# Side-chain substitutions in an antibody Fv against Anoxybacillus CobU

The target is the cobalamin biosynthesis protein CobU from Anoxybacillus, an enzyme of the vitamin B12 pathway; the chain shown may be one domain of it. The binder is an antibody Fv, with one heavy and one light variable domain. Residues are numbered sequentially along each chain shown, not by an antibody scheme.

Target sequence: MHFVSGGAFQGKRKWVNAHYSFTHTPYSWYCAYENMFPLPHDETASVVVLEGIEHWIREYFFPYTDDEKEAIMSYIYAWERWEKEKKRTVIWIGCDISQGIVPIDSHERAWRDAVGWTYQQLARICSRVDYIWCGMNEQIK

Starting design, heavy and light chains: VH: QVQLVQSGAEVKKPGASVKVSCKASGYTFTSYLTSWVRQAPGQGLEWMGVISSSGIKFYAQKLQGRVTMTTDTSTSTAYMELRSLRSDDTAVYYCARDSEYGLGVWGQGTTVTVSS VL: DIQMTQSPSSLSASVGDRVTITCRASEDISDYLSWYQQKPGKAPKLLIYAASSLQTGVPSRFSGSGSGTDFTLTISSLQPEDFATYYCQQSDNGLTFGQGTKLEIK

Co-folded model of the target and the binder:
């Protein structure tokens, strides 16, 4: 899998589109603002983009205890298995929400911590990791 | 008081190196990138590069091979080293806190003069 | 590299005037454009980010507009403290400043 991270307004979506040239490839693009997190067994495309995992974590994996972390990991591993079963590609896009002022609200802090932990797991599991800054990429892995 | 304080002015000969420091205070250093921007006398602003505390780096293509940026998170300090100095490297060198909202906090500038 | 061209290179105006400075990108940069003000011997100051968003603490007489390739900074009623050099800066692909526009008292 490929994990693409970076701050808000850094051009992550634009970079993924340019890098993969989706114009000629059947793909599904799931945005967390418009979709519930999708399950792999229903997917018919060969390329899947999962954009906004930090928002899915916020909305569906509260209160971010060990049980929810295990559920997050099971979800990530399900997409990894789906990718490996055939010639397929899974791309995760995650916003680096650790930038800026630390929230006073305890729920916001817990969410930031859960996202940070999840991104560490994605970086470990994915075969490629890129960080996007001002439309440019740094391949970390 | 969000603040970036840079090291003092430097005078160098051609072929030497310079290392400018930028100490951050009043914010979580590891939550922002630091950009470096220079300005030659009477000229505009030139972006040099950016670095994170985690080692993510992007350098301006013109300076690739001559510039090295580093950080020390224990002191909340960013560093910029420019090697093989030329007379046209004479400039004021700024550090700036880089965020999704642009370069909102700037150091006071460090004058580097390169003369024979 | 994305080239940023400002117009005019210099401008004379009186206090109270409406001032317009333009910036043109060599390619579409969406709204990834910022405006900076710089006074002699001082570091630049961020005024506008994301083409039209006013930075905290910047007076409301400053406004930005545009998207794509053509951008405008407007000062609705010029004040004595507004005489400075103004820079646009793109962040769509790397980071490139315009050459600057010097605003002088008439």

## The site and the starting interface

The site combines the target's loops around Phe9 and Gly100 with strands carrying Tyr131, Trp133, Met136 and Ile140. On the heavy chain, Leu33, Trp47, Val50 and Phe58 lie against target Trp133, Phe58 also reaches Met136, Asn137 and Glu138, and Ile56 covers Tyr131 and Ile140. Heavy Asp98 hydrogen-bonds to Trp133. On the light chain, Asp92 forms a salt bridge with target Lys14, Tyr32 rests on Phe9, and Gly94 pairs backbone to backbone with Cys134.

The structures and the binding outcomes here are all computational estimates; nothing has been measured. Each mutant is compared with the template, the best design so far, which at first is the starting design.

## Heavy chain base and light chain rim

The first mutant combines heavy S35Q with light Y32F. Heavy Ser35, in CDR-H1, only grazes target Trp133, while light Tyr32, in CDR-L1, packs against Phe9. The pair is computed to be highly unfavorable, and the template stands. The model finds no reliable placement for the mutant, so its contacts cannot explain the result. The larger glutamine may crowd the base of the site, but the two substitutions are not separated.

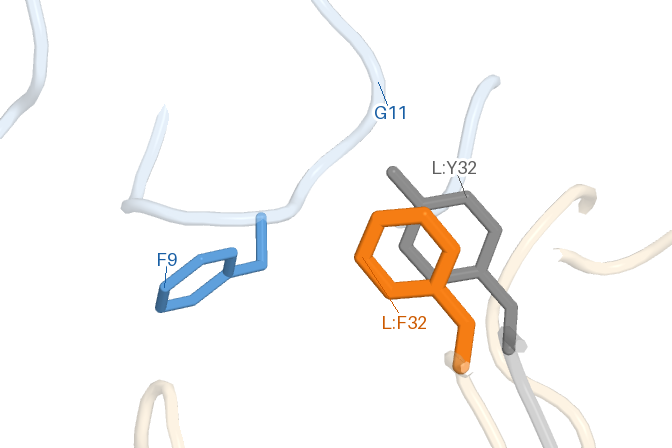
Light Y32F near target Phe9 and Gly11, with the old side chain gray, the new one orange and the target's residues blue. The close-ups each come from a single predicted structure, whose polar contacts are dashed; the description keeps to bonds found in a majority of the models.

The next mutant carries heavy F58T, light N93Q and light G94D. Heavy Phe58, in CDR-H2, covers Trp133, Met136, Asn137 and Glu138; light Asn93 lightly touches Cys134 and Met136, and its neighbor Gly94 makes the backbone pairing with Cys134. By the score this mutant is far inferior, and it is not carried forward. Again no dependable pose emerges. Threonine offers much less surface than phenylalanine, which is a plausible contributor, though any of the three could be responsible.

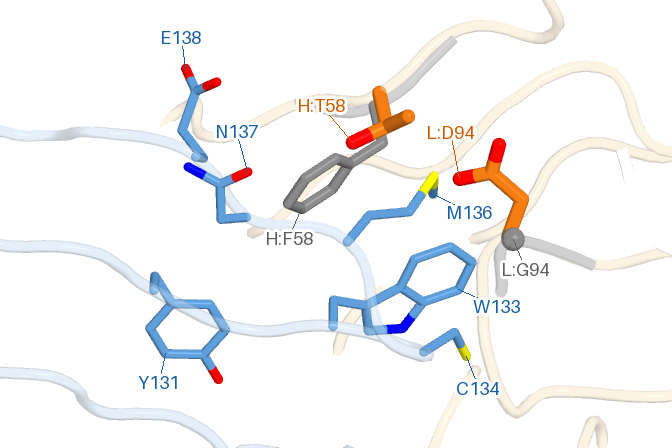
Heavy F58T and light G94D laid onto the earlier design's pose, near target Tyr131, Trp133, Cys134, Met136, Asn137 and Glu138.

Heavy F58Y is then paired with light Y32L. The first alters the same broad aromatic contact; the second replaces the light chain tyrosine resting on Phe9 with an aliphatic residue. Predicted affinity decreases sharply, and the template is kept. The binder's position is too uncertain to read contacts from, and this mutant alone cannot show which substitution matters.

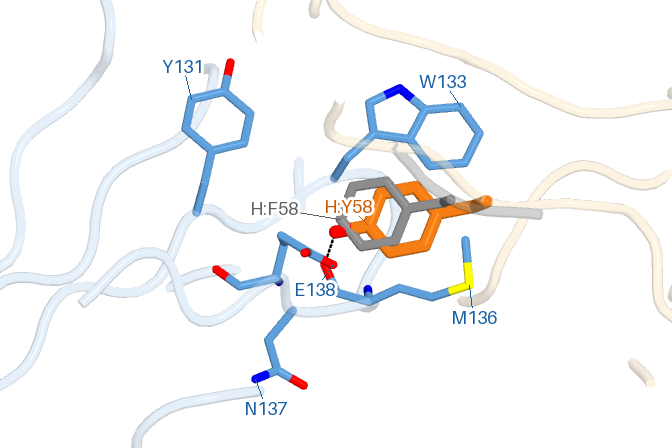
Heavy F58Y near target Tyr131, Trp133, Met136, Asn137 and Glu138.

## The heavy chain over Trp133 and Ile140

Heavy L33M is a single substitution in CDR-H1, where Leu33 packs on target Trp133. It is computed to be favorable, and Met33 enters the template. The listed contact is unchanged: methionine still packs on Trp133. Its longer, flexible side chain may suit the broad indole surface better, but the contacts themselves do not show why.

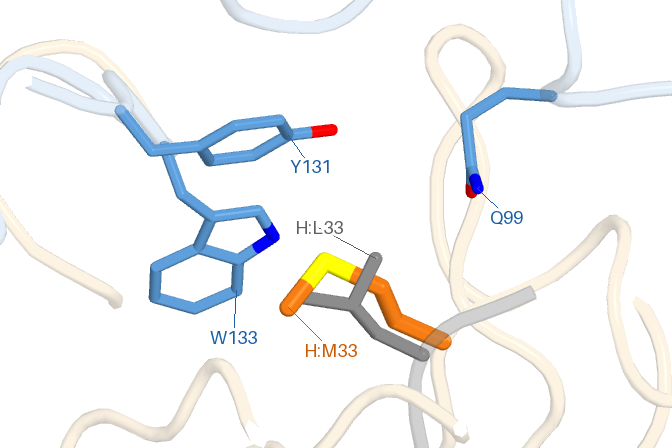
Heavy L33M near target Gln99, Tyr131 and Trp133.

Heavy G55F places a large aromatic ring in CDR-H2, where Gly55 makes only slight contact with target Glu138. The mutant is inferior by the score, so glycine stays. Phe55 does pack on Ile140, and heavy Met33 additionally reaches Tyr131. However, heavy Ser31 loses its hydrogen bond to the backbone of Ser98, and heavy Glu100 no longer packs on Phe9. The added bulk probably costs more in neighboring contacts than it brings.

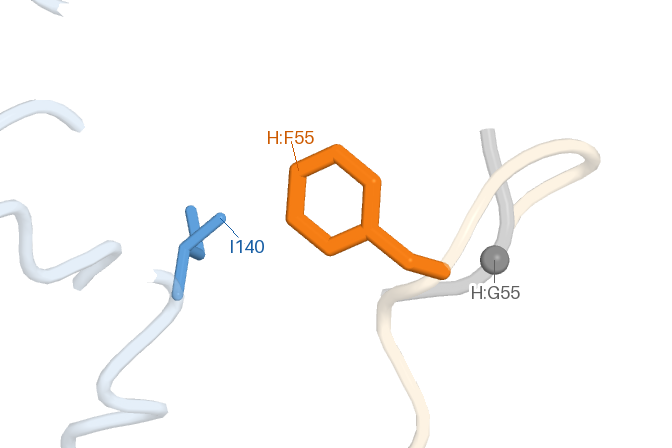
Heavy G55F near target Ile140.

## Both chains around the Phe9, Gly100 and Met136 surfaces

Three substitutions come together here: heavy Y32F, light Y32K and light N93Y. Heavy Tyr32 packs on target Gly100 and hydrogen-bonds to the backbone of Ile101; light Tyr32 packs on Phe9; light Asn93 scarcely meets Cys134 and Met136. Predicted affinity increases, and all three are carried forward. Heavy Phe32 gives up the hydrogen bond but packs on both Gly100 and Ile101. Light Lys32 exchanges aromatic packing for a hydrogen bond to the backbone of Phe9, and light Tyr93 packs on Gly135 and Met136. The larger aromatic surface at light 93 may help, but the gain belongs to the set, not to any one member.

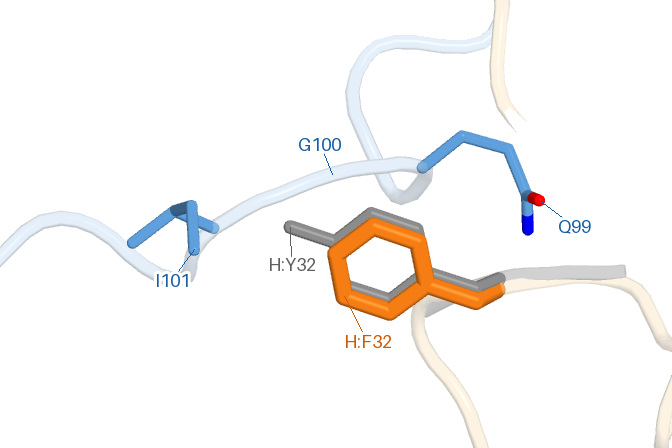
Heavy Y32F near target Gln99, Gly100 and Ile101.

## Heavy Phe58 and the strand surface

Heavy F58Y now appears alone. Phe58 still spans Trp133, Met136, Asn137 and Glu138 in the template. The lone substitution is computed to be unfavorable, and phenylalanine remains. Tyr58 keeps all four packing contacts and adds a hydrogen bond to the backbone of Tyr131, while heavy Ile56 loses its contact with Ile140. A polar hydroxyl in this largely hydrophobic contact may cost more than its hydrogen bond returns.

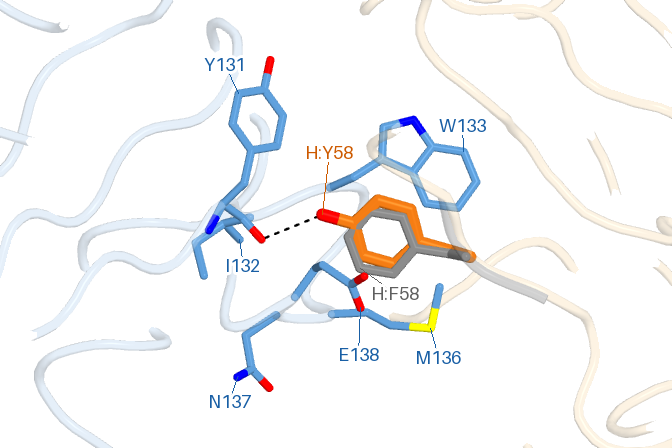
Heavy F58Y near target Tyr131, Ile132, Trp133, Met136, Asn137 and Glu138.

## The Lys14 salt bridge and the edge of CDR-H1

Light D92E lengthens the acidic side chain that forms a salt bridge with target Lys14. The score barely separates this mutant from the template, which keeps aspartate. Glu92 makes the same salt bridge, as expected when the negative charge is preserved.

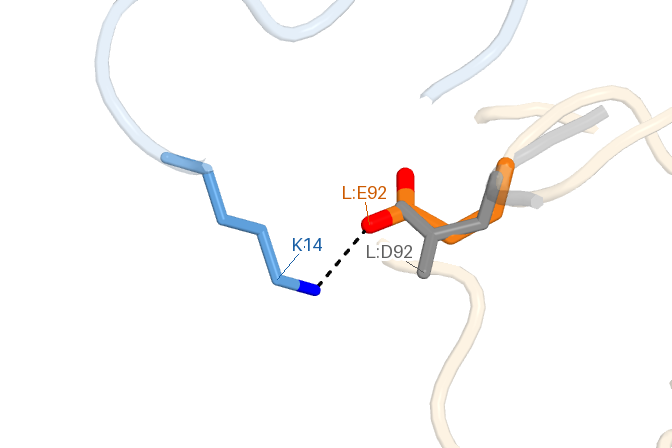
Light D92E near target Lys14.

Heavy S31A removes a hydroxyl from CDR-H1. Ser31 hydrogen-bonds through its side chain to the backbone of Ser98 and to Arg112, and its own backbone pairs with that of Gly100. Predicted affinity is essentially level, and serine is retained. Alanine loses both side-chain bonds but keeps the backbone pairing, suggesting that the hydroxyl adds little to the prediction.

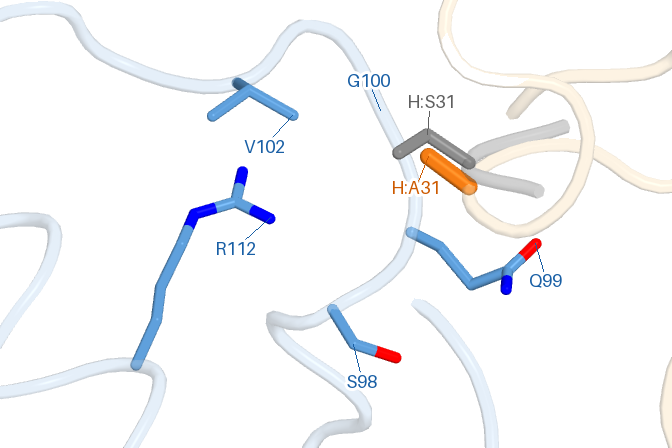
Heavy S31A near target Ser98, Gln99, Gly100, Val102 and Arg112.

Light S91I exchanges a small polar residue in CDR-L3, lightly touching target Cys134, for a branched hydrophobic one. The mutant is inferior by the score, and Ser91 stays. Yet Ile91 packs on both Phe9 and Cys134, and heavy Glu100 gains contact with Ala8. The contact list does not explain the loss; strain from the extra bulk is one possibility.

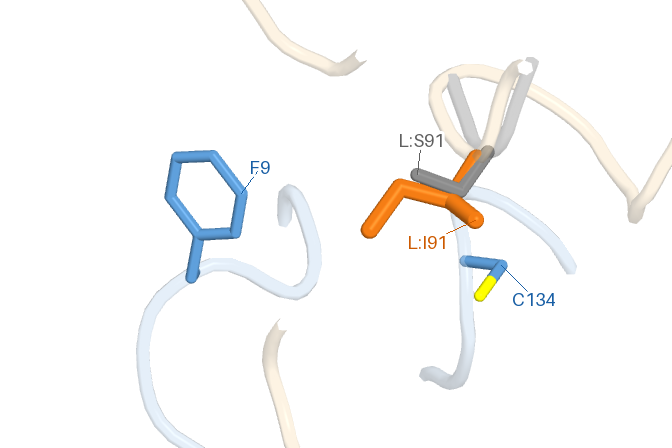
Light S91I near target Phe9 and Cys134.

Heavy T28V concerns another CDR-H1 residue, a threonine packed on target Val102. The result is a near tie, so the template is unchanged. Val28 makes the same contact, consistent with its similar size and shape.

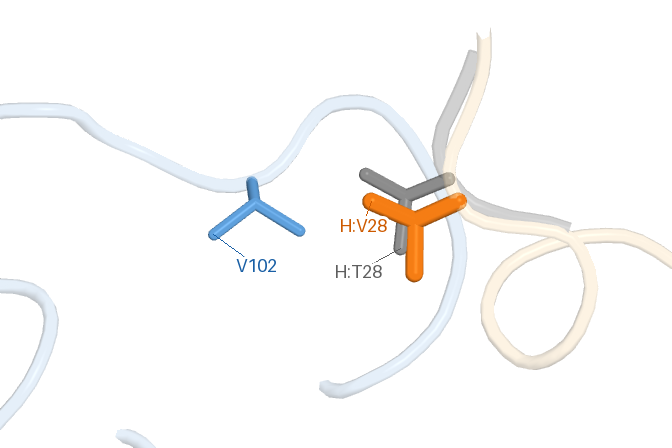
Heavy T28V near target Val102.

Heavy T28S, S31Y and F58H alter three heavy chain positions at once: the Val102 contact, the serine hydrogen-bonded to Ser98 and Arg112, and the broad Phe58 surface. Together they are computed to be strongly unfavorable, and none is kept. Ser28 holds no steady contact. Tyr31 packs on Gln99, Gly100 and Val102 and retains the backbone pairing with Gly100. His58 covers only Trp133 and Met136, and heavy Ile56 loses Ile140. The smaller, more polar ring at 58 is a likely contributor, but the mutant does not isolate it.

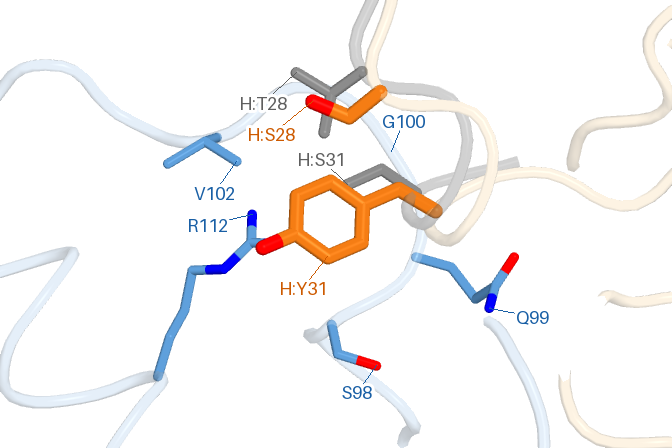
Heavy S31Y and T28S near target Ser98, Gln99, Gly100, Val102 and Arg112.

## The loop tips: CDR-H3 and CDR-L3

Heavy E100D shortens an acid in CDR-H3 that packs on target Phe9; light G94D adds a charged side chain where Gly94 pairs with the backbone of Cys134. For the two together, predicted affinity decreases, and the template holds. Asp100 packs on Gly7 and Ala8 and hydrogen-bonds to Gln10 and the backbone of Ala8. Light Asp94 preserves the backbone pairing and packs on Met136, but heavy Ile56 again loses Ile140. The new contacts outnumber the lost ones, so they do not account for the result.

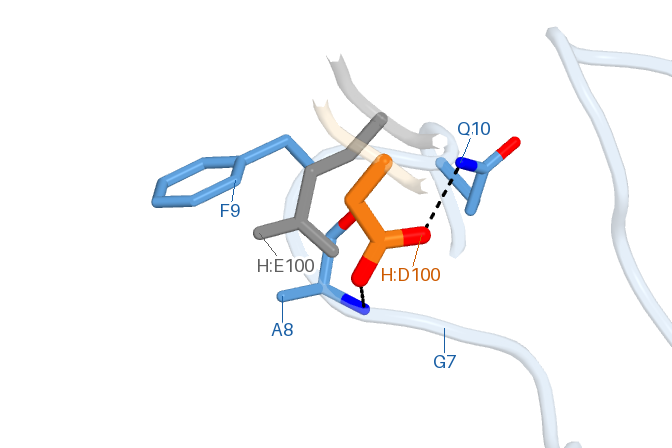
Heavy E100D near target Gly7, Ala8, Phe9 and Gln10.

Light D31S, Q55Y and Y93K follow as a group. Asp31 and Gln55 have no steady contact with the target, whereas Tyr93 packs on Gly135 and Met136. The mutant is inferior by the score and is set aside. Ser31 and Tyr55 remain without contacts; Lys93 loses the packing and pairs through its backbone with Cys134. Several heavy chain contacts also disappear, at Thr28, Ser31 and Phe32. Losing the aromatic surface at light 93 is a reasonable explanation, though not an isolated one.

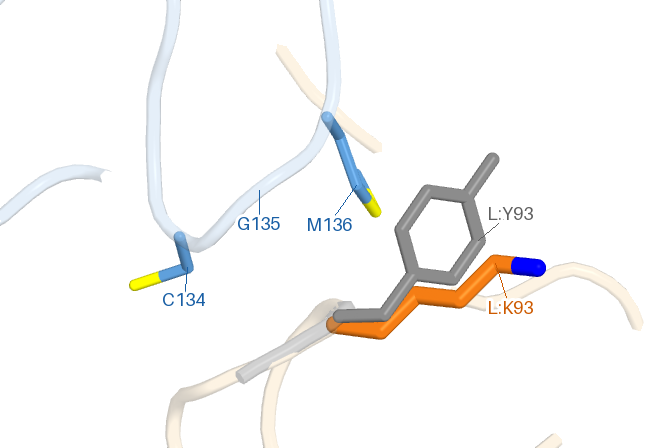
Light Y93K near target Cys134, Gly135 and Met136.

Heavy V50H, heavy F58M and light Y93L change three packing residues. Val50 lies on Trp133, Phe58 spans the strand surface, and light Tyr93 covers Gly135 and Met136. The combination is computed to be far less favorable than the template, which stays in place. No trustworthy pose is available to show new contacts. Two aromatic rings are lost and a bulkier polar one is introduced at 50, so the cause cannot be assigned.

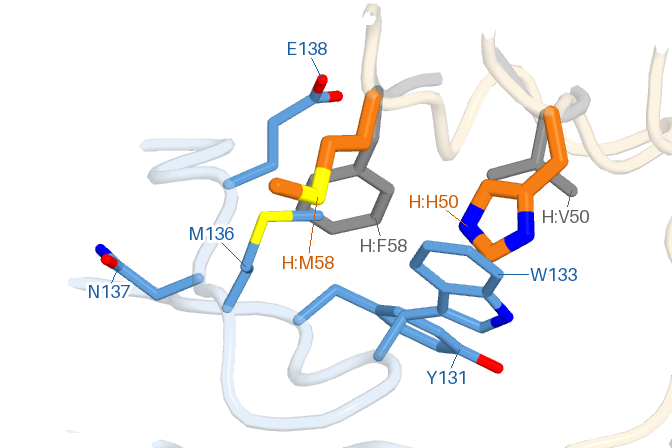
Heavy F58M and V50H laid onto the earlier design's pose, near target Tyr131, Trp133, Met136, Asn137 and Glu138.

## Heavy position 50 and the acidic light chain contact

Heavy T30Q joins heavy V50T. Thr30 barely meets target Gln99, while Val50 packs on Trp133. The mutant is superior by the score, and both substitutions join the template. Gln30 still makes only marginal contact, and Thr50 still packs on Trp133, as its valine-like size would allow. Heavy Ile56 gains Glu138, while Ser31 loses its bond to Arg112. These modest shifts do not settle which substitution helps.

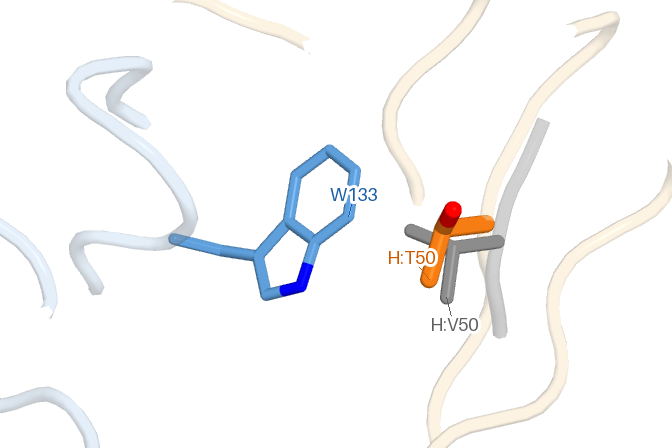
Heavy V50T near target Trp133.

Light D92E is tried again in this new background, where Asp92 still bridges to Lys14. Once more there is no meaningful difference, and aspartate remains. Glu92 preserves the salt bridge, and heavy Ser31 regains its hydrogen bond to Arg112. Keeping the charge appears to matter more than the length of the acid.

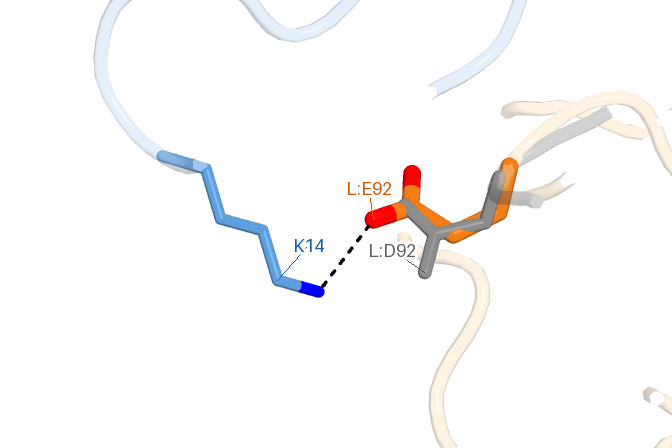
Light D92E near target Lys14.

## The final complex

The best design overall is therefore the template carrying heavy T30Q, Y32F, L33M and V50T with light Y32K and N93Y. Its predicted affinity is far higher than that of the starting design, and its modelled interface is moderately confident.

Final design, heavy and light chains: VH: QVQLVQSGAEVKKPGASVKVSCKASGYTFQSFMTSWVRQAPGQGLEWMGTISSSGIKFYAQKLQGRVTMTTDTSTSTAYMELRSLRSDDTAVYYCARDSEYGLGVWGQGTTVTVSS VL: DIQMTQSPSSLSASVGDRVTITCRASEDISDKLSWYQQKPGKAPKLLIYAASSLQTGVPSRFSGSGSGTDFTLTISSLQPEDFATYYCQQSDYGLTFGQGTKLEIK

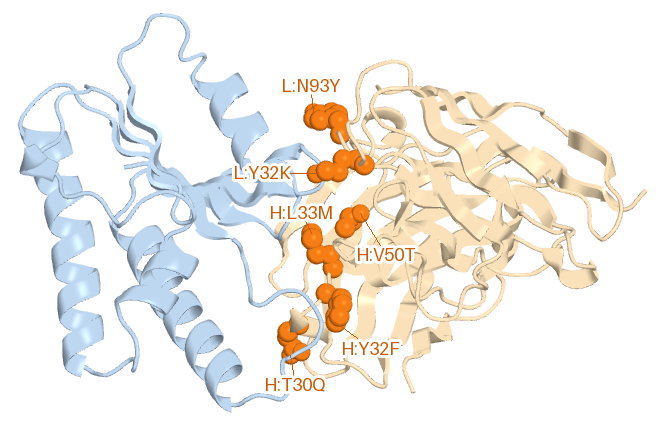
The whole final complex, with the target pale blue, the binder pale orange and the side chains that differ from the start shown as orange spheres.

## What this site asks of a binder

The predictions favor a hydrophobic heavy chain surface over target Trp133 and its neighboring strands. Heavy 58 calls for phenylalanine: tyrosine is unfavorable even alone, and threonine, histidine and methionine appear only in unfavorable combinations. Heavy 33 prefers methionine to leucine. Heavy 50 accepts compact valine or threonine, with histidine doubtful. Heavy Ile56, never substituted, bridges Tyr131 and Ile140.

At the edges, light 92 needs an acid for Lys14, of either length. Light 93 seems to want tyrosine, and light 32 tolerates lysine, although both entered as part of a group. At heavy 31 the backbone pairing persists without the serine hydroxyl, and heavy 28 takes threonine or valine equally well.

The clearest things to avoid are bulk at heavy 55 and light 91, and a hydroxyl on the ring at heavy 58. Extra contacts alone are a poor guide: several mutants gain them and still score worse.